# Mutations in a nanobody designed against an Actinomycetes transcriptional regulator

The target was a transcriptional regulator from Actinomycetes.

Target sequence: MNTYTARATREENWWTITVDEVPGLFTQAKRLDQIPSMVRDALTLFPEVETNPDQAQINVIPDPTYADKAAMVIKLQHASQAAQEKATAAAHATAKDFYHSGLTYRDIGKLLEVSFQHAQKLASTS

Starting nanobody, numbered sequentially rather than by an antibody scheme: QVQLVESGGGLVQPGGSLRLSCAASGFTLSSFENYWVRQAPGKGPEWLSHMSPGGRSRKYTDSVKGRFTISRDNAKNTLYLQMNSLKPDDTAVYYCVAVKFGSPRPLYWGQGTQVTVSS

A model of the two together, with the target as the first chain:
């Protein structure tokens, strides 16, 4: 089973495709998900390289311009989620400490800028 | 009747230029993937250049990049290959190829035109 590296660049609302392992294999696709089938079809033109195109494994690598921007968004989303989890854990720990120190839920809520009902939930849950 | 006919080959000295033409009939060339392919004596085919449907993209192998230029005149339904700075290693039969990927997948080859680069 042969694996091929399909590099996709965006040109005039289409993905143009080259394959590292097959010089001269050029094609195009409208959508990224169509690229494996387009490459398998183009491999039929290179029987000396691939005798079984339908079974070829196609790794699609989009243009770094798009891939890098998308990765930055994913990184920021993960950082936001991690920050929210840390803040939630700190709120629980602080509310429990304040309650153990003798503060009322109303005072805890005032200090943490939440309702006293939310302060009670923060102080009483694990 | 589907046909691709190449022309413009011939004998040229090293450093010279040629322009190959490929006239298509029976189908619209700009709806297909278009290629130039060459085959030297005793060697396998070498796929040199590609033009996407509609002309959105033009690609070249390293062996010809910077020396050869693919173009298409849609009104004449004709594909061209401008070959500059020709070398003896460019000696081959040159074919144009049109394919529409998918199902069905029509694939058409021309009969070829001989290019000989020799002093």
């Amino acid at each position: 089973m042969n694996t091929y590296t399909a590099r996709a660049t965006r040109e005039e609302n289409w993905w143009t495709i080259t394959v590292d392992e097959v010089p001269g294999l050029f094609t195009q696709a409208k959508r990224l998900d169509q690229i494996p089938s387009m490459v398998r079809d183009a491999l039929t033109l290179f029987p000396e390289v691939e005798t079984n195109p339908d079974q070829a494994q196609i790794n699609v690598i989009p243009d770094p311009t798009y891939a890098d921007k998308a990765a930055m968004v994913i990184k920021l989303q993960h950082a936001s989620q991690a920050a929210q989890e840390k803040a939630t854990a700190a709120a629980h720990a602080t509310a429990k400490d304040f309650y153990h120190s003798g503060l009322t839920y109303r005072d805890i809520g005032k200090l943490l800028e939440v309702s006293f009902q939310h302060a009670q939930k923060l102080a009483s849950t694990s | 009747q589907v046909q691709l006919v190449e022309s413009g080959g011939g004998l040229v000295q090293p450093g010279g230029s040629l322009r190959l033409s490929c006239a298509a009939s029976g189908f619209t060339l700009s709806s297909f993937e278009n290629y130039w392919v060459r085959q030297a004596p005793g060697k396998g085919p070498e796929w040199l250049s590609h033009m996407s449907p509609g002309g959105r993209s033009r690609k070249y192998t390293d062996s010809v990049k910077g020396r050869f230029t693919i173009s298409r005149d849609n009104a004449k339904n004709t594909l061209y290959l401008q070959m500059n700075s020709l070398k003896p290693d460019d000696t081959a039969v040159y074919y144009c190829v049109a394919v529409k990927f998918g199902s069905p997948r029509p694939l058409y080859w021309g009969q070829g035109t001989q290019v000989t680069v020799s002093s």

All structures and effects reported here were predicted computationally, and real binding may differ.

## H50R/F101L

H50R/F101L was predicted to bind far worse than the starting sequence. In the nanobody, CDR2 His50 had rested against target Phe26, while CDR3 Phe101 had nestled among target Thr27 and the helical residues Met38, Asp41, Ala42 and Leu45. The mutant could not be placed reliably. Leucine may have underfilled that site, or arginine may have suited Phe26 poorly.

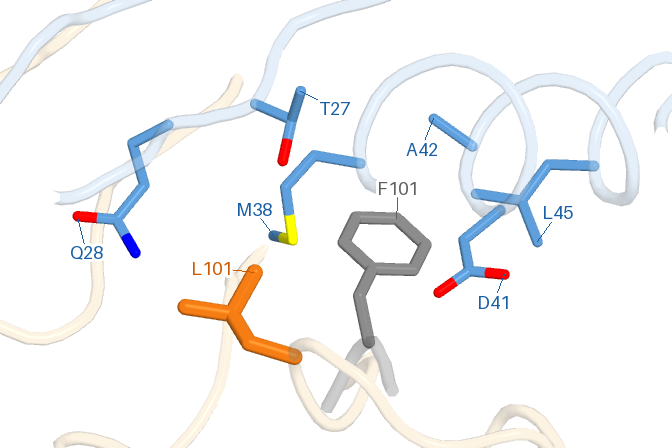
F101L overlaid on the earlier pose near target Thr27, Met38 and Leu45, with the old side chain gray, the new one orange and target residues blue. Throughout, dashed lines are the polar contacts of just the one model drawn; the discussion ignores those that don't recur across predictions.

## F101K/L107I

The predicted effect of F101K/L107I was strongly negative. Both original CDR3 residues had touched target Leu45, and no dependable binding mode remained. Isoleucine retained a hydrocarbon side chain, so the likelier cause was a charged lysine replacing the ring in a largely nonpolar site.

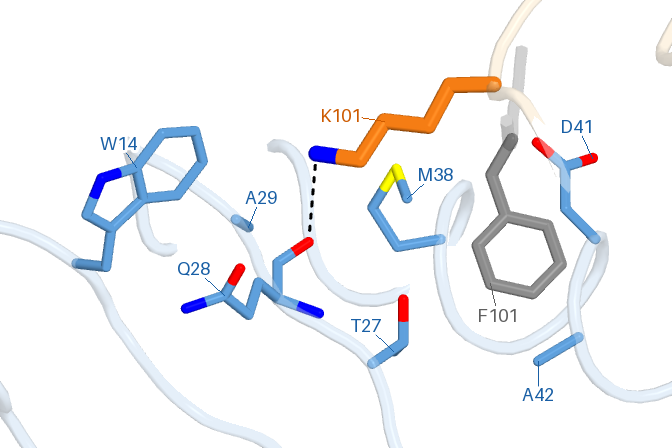
F101K with target Thr27, Met38, Asp41 and Ala42.

## Y35I/F101W

Y35I/F101W was predicted to be very harmful. CDR1 Tyr35 had hydrogen-bonded to the backbone of target Phe26 and leaned on Leu45. Isoleucine could not supply that bond, and tryptophan may have crowded the Phe101 site, although the modelled complex was too uncertain to show either effect.

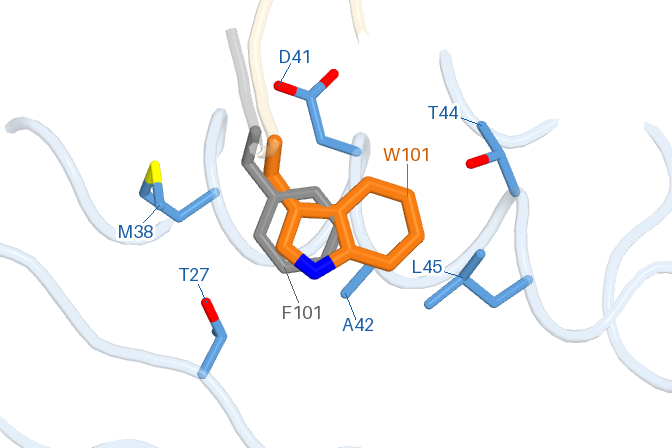
F101W overlaid on the earlier pose, beside target Met38, Asp41 and Leu45.

## Y35I/F101K

With Y35I/F101K, the nanobody was predicted to bind much worse. Both aromatic rings bordering target Leu45 were removed, along with the hydroxyl that reached the target backbone. No convincing arrangement emerged, and the starting design remained the parent sequence.

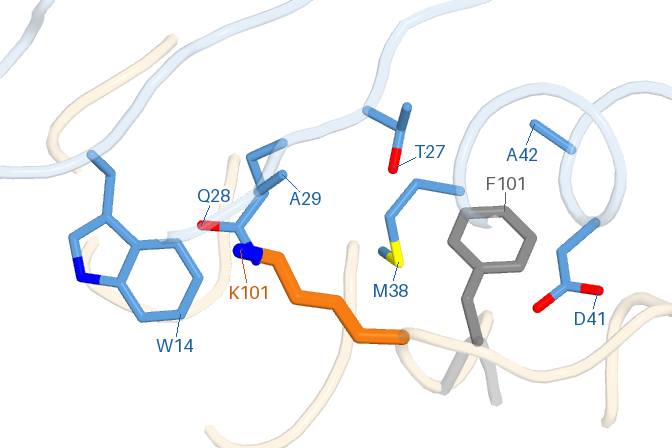
F101K superposed on the earlier pose, near target Thr27, Met38 and Asp41.

## G55S

G55S was predicted to be helpful and entered the parent sequence. Neither glycine nor serine at this CDR2 position touched the target consistently, and elsewhere nanobody Arg105 stopped packing against target Asp41. The contacts did not explain the gain; serine may have restricted the loop's flexibility.

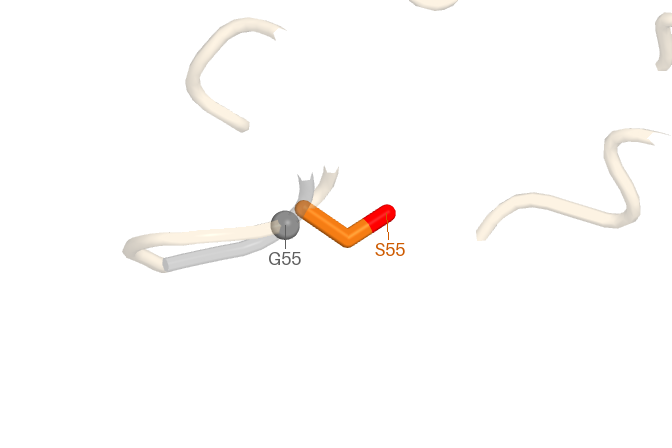
G55S, with no target residue near enough to be drawn.

## S57Y/L107F

For S57Y/L107F, the predicted effect was sharply negative. CDR2 Ser57 had hydrogen-bonded to target Glu11 and touched Thr16, while nanobody Leu107 had met target Leu45. The mutant's position was unresolved, possibly because one or both aromatic replacements needed more room than was available.

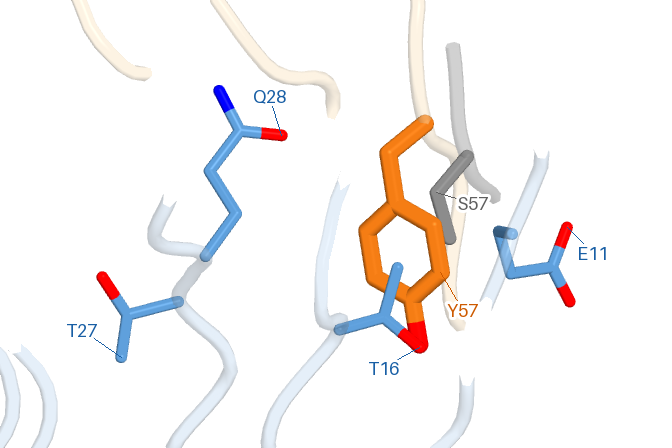
S57Y with target Glu11, Thr16, Thr27 and Gln28.

## E33S/R56F

The E33S/R56F mutant was predicted to bind better and became the parent sequence. CDR1 Glu33 had hydrogen-bonded to target Thr27 in the preceding parent, whereas the shorter, neutral Ser33 bonded to Gln28. In CDR2, Arg56 had touched target Trp14 and hydrogen-bonded to Gln28; Phe56 instead lay across Glu12, Trp14, Thr16 and Gln28. Nanobody Arg105 also regained its packing against target Asp41. A flat ring plausibly covered the target's strands better, but neither mutation was tested alone.

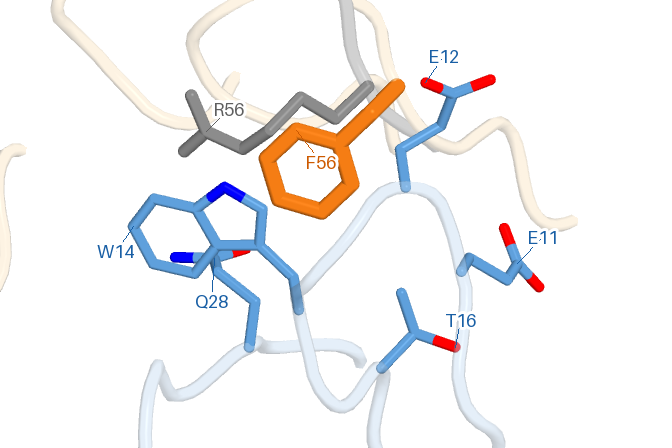
R56F with target Glu12, Trp14, Thr16 and Gln28.

## S57K/G102K

S57K/G102K was predicted to be highly harmful. Nanobody Ser57 had bonded to target Glu11, and the backbone of CDR3 Gly102 to target Asp41. Although each lysine was introduced near an acidic residue, the mutant had no well-defined placement, suggesting that complementary charge alone was insufficient.

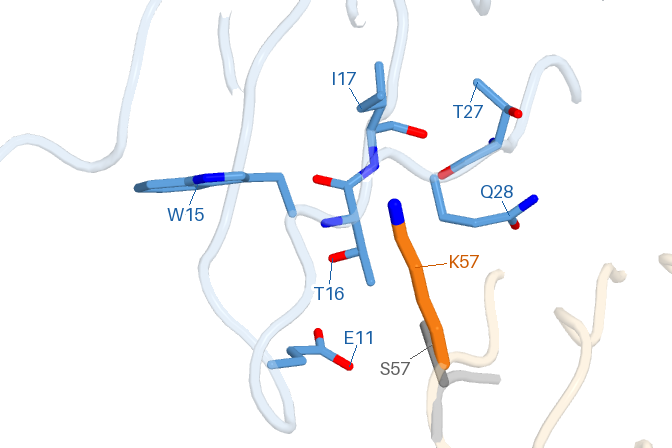
S57K overlaid on the earlier pose, near target Glu11, Thr16 and Gln28.

## G102K/L107P

The predicted effect of G102K/L107P was positive, and both mutations were carried forward. Lys102 preserved the backbone hydrogen bond to target Asp41, added a bond to Ser37 and lay along Met38 and Asp41, as suited a long side chain with a polar tip. Pro107 maintained the contact with target Leu45 and may have stiffened CDR3.

Nanobody Val99 and Phe101 picked up contacts with target Leu45 and Thr27, respectively, while Arg105 lost its salt bridge to target Asp41 and its packing against Asp41 and Thr44. The result implicated S57K in the previous loss, unless Lys102 depended on Pro107.

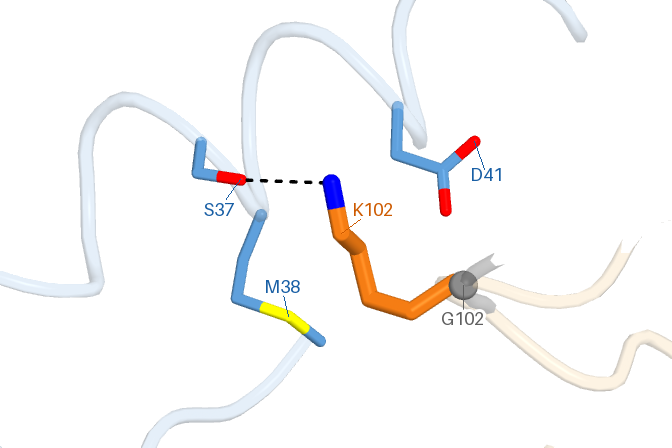
G102K with target Ser37, Met38 and Asp41.

## S52A/P107E

S52A/P107E was predicted to bind far worse than the new parent sequence. CDR2 Ser52 had only grazed target Gln28, whereas Ala52 packed against Trp14 and Gln28; nanobody Tyr35 and His50 also gained contacts. However, Phe56 lost its hold on target Glu12, Trp14 and Thr16, and the charged Glu107 scarcely reached the nonpolar Leu45. These losses apparently outweighed the gains.

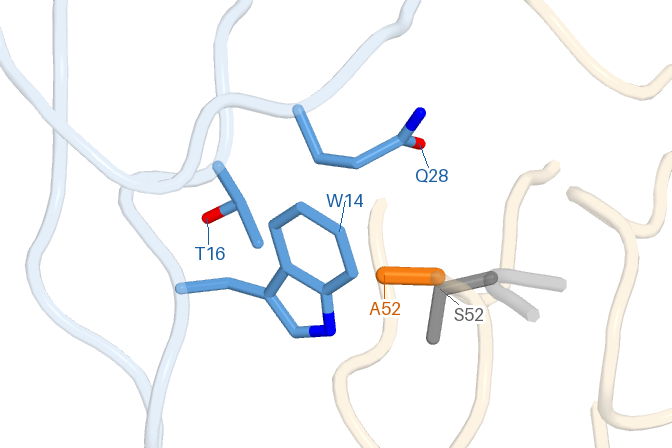
S52A with target Trp14, Thr16 and Gln28.

## S57N/V99Y

S57N/V99Y had a negative predicted effect. Asn57 replaced serine's bond to target Glu11 with one to that residue's backbone, and touched Glu12 and Thr16. In CDR3, Tyr99 kept valine's contact with target Leu45 and added a hydrogen bond to Asp41. Hydrogen bonding to target Gln28 shifted from nanobody Ser33 to Ser52 and the Pro53 backbone, while Phe56 lost contact with target Glu12 and Trp14. The larger side chains may have unsettled the existing fit.

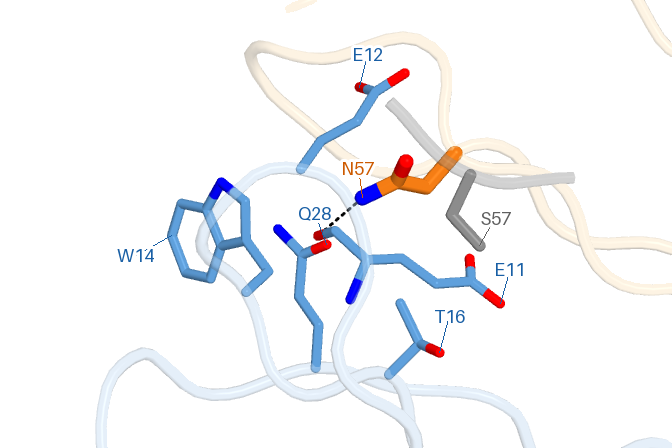
S57N with target Glu11, Glu12 and Thr16.

## Y35F/K59L

Y35F/K59L was predicted to be severely harmful. It removed the hydroxyl that bonded to the backbone of target Phe26, together with the salt bridge from CDR2 Lys59 to target Glu11. Lys59 had also touched Phe26. The complex became uncertain, suggesting that nonpolar side chains could not substitute for one or both polar links.

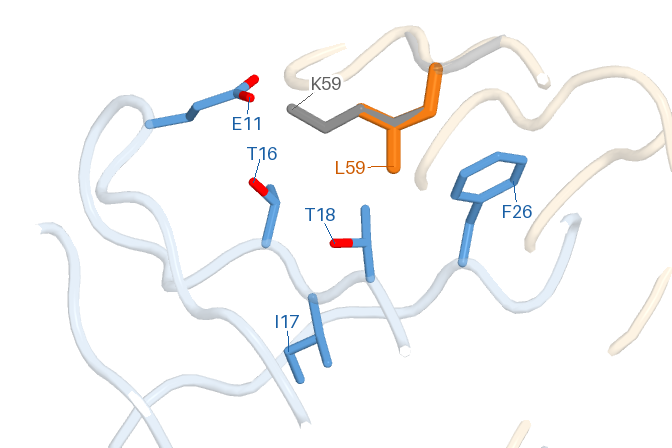
K59L superposed on the earlier pose, near target Glu11, Thr16 and Phe26.

## Y35F/F101Y

The Y35F/F101Y mutant was predicted to bind much worse. Both rings survived, yet no reliable binding geometry did. Losing the hydroxyl directed at the target's Phe26 backbone, adding one near target Met38 and Ala42, or both could have been responsible.

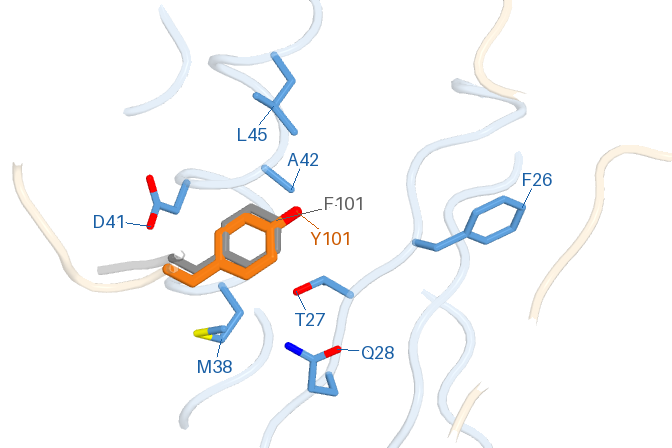
F101Y overlaid on the earlier pose, beside target Thr27, Met38 and Ala42.

## S52Y/F101D

For S52Y/F101D, the predicted effect was strongly negative. Aspartate replaced the Phe101 ring with a negative charge near target Asp41, and tyrosine added bulk where Ser52 had just brushed target Gln28. Repulsion and crowding were plausible, but the mutant's placement was too doubtful to distinguish them.

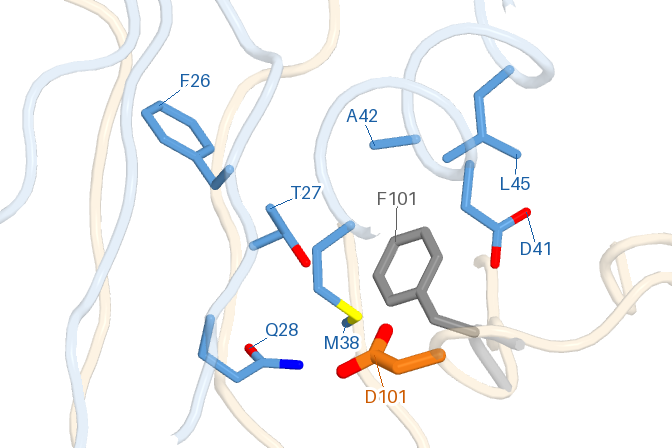
F101D superposed on the earlier pose, near target Met38, Asp41 and Leu45.

## Y35E/F56Y

Y35E/F56Y was predicted to be very harmful. No trustworthy interface remained. Tyr56 conserved the ring that had covered target Trp14 and Thr16, so suspicion fell mainly on Glu35, which put a charge near target Leu45 and could not donate tyrosine's hydrogen bond to the Phe26 backbone.

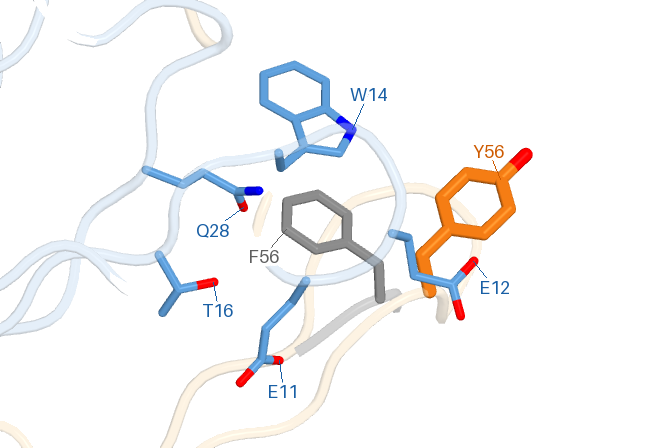
F56Y with target Glu12, Trp14, Thr16 and Gln28.

## Y35M/P53Y

With Y35M/P53Y, predicted binding was far worse. Methionine could offer target Leu45 a nonpolar surface but lacked tyrosine's hydroxyl, and the compact CDR2 Pro53, which had rested on target Gln28, gave way to a bulky ring. Either change might have explained the mutant's ill-defined orientation.

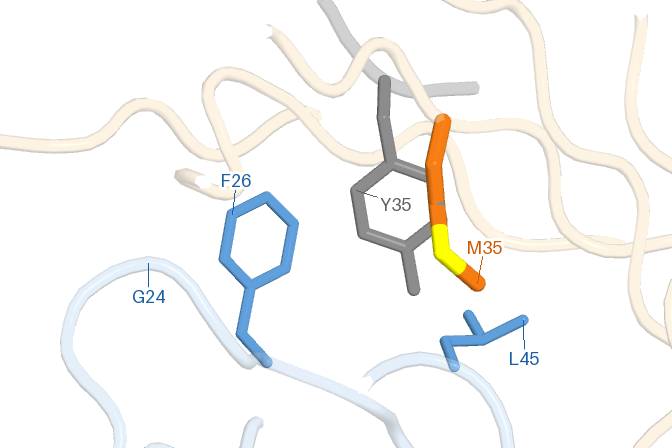
Y35M with target Gly24, Phe26 and Leu45.

## F56S/P107A

F56S/P107A had a large negative predicted effect, leaving the parent sequence unchanged. Ser56 hydrogen-bonded to target Glu12 but gave up phenylalanine's broad packing, and Ala107 made only marginal contact with target Leu45. Nanobody Ser52 gained a bond to target Gln28, while Phe101 lost target Thr27. The new polar bonds apparently did not compensate for the reduced packing.

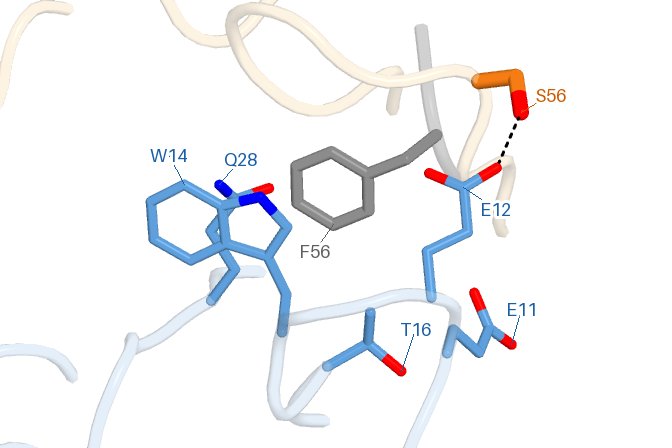
F56S with target Glu12, Trp14, Thr16 and Gln28.

## E33S/G55S/R56F/G102K/L107P

The best design overall carried E33S/G55S/R56F/G102K/L107P. It was predicted to bind far better than the starting nanobody, with a confidently modelled interface.

Final sequence: QVQLVESGGGLVQPGGSLRLSCAASGFTLSSFSNYWVRQAPGKGPEWLSHMSPGSFSRKYTDSVKGRFTISRDNAKNTLYLQMNSLKPDDTAVYYCVAVKFKSPRPPYWGQGTQVTVSS

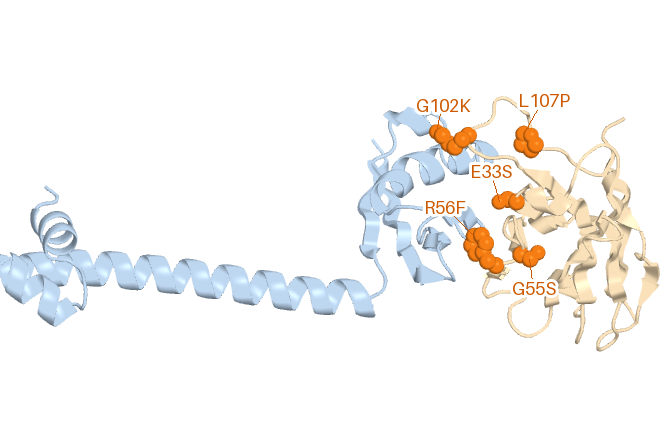
The final complex, with the target pale blue, the nanobody pale orange and side chains differing from the start as orange spheres.

The predictions favored a binder with an aromatic core: Phe101 against the target helix, and Tyr35 linking target Leu45 to the Phe26 backbone. Nanobody Val99, Pro107 and framework Trp47 completed the nonpolar cover of Leu45, while His50 and Thr61 met target Phe26. Around this core, they favored a flat ring at binder position 56 over target Trp14, serines at 33 and 57 bonding to target Gln28 and Glu11, Lys59 pairing with Glu11, and Lys102 reaching target Ser37. Ser55 was favored without any steady contact.

The predictions disfavored replacing binder Tyr35 or Phe101, even conservatively, enlarging Ser57, or giving up packing at positions 56 and 107. Because all these mutations came in pairs, their individual costs remained inferences.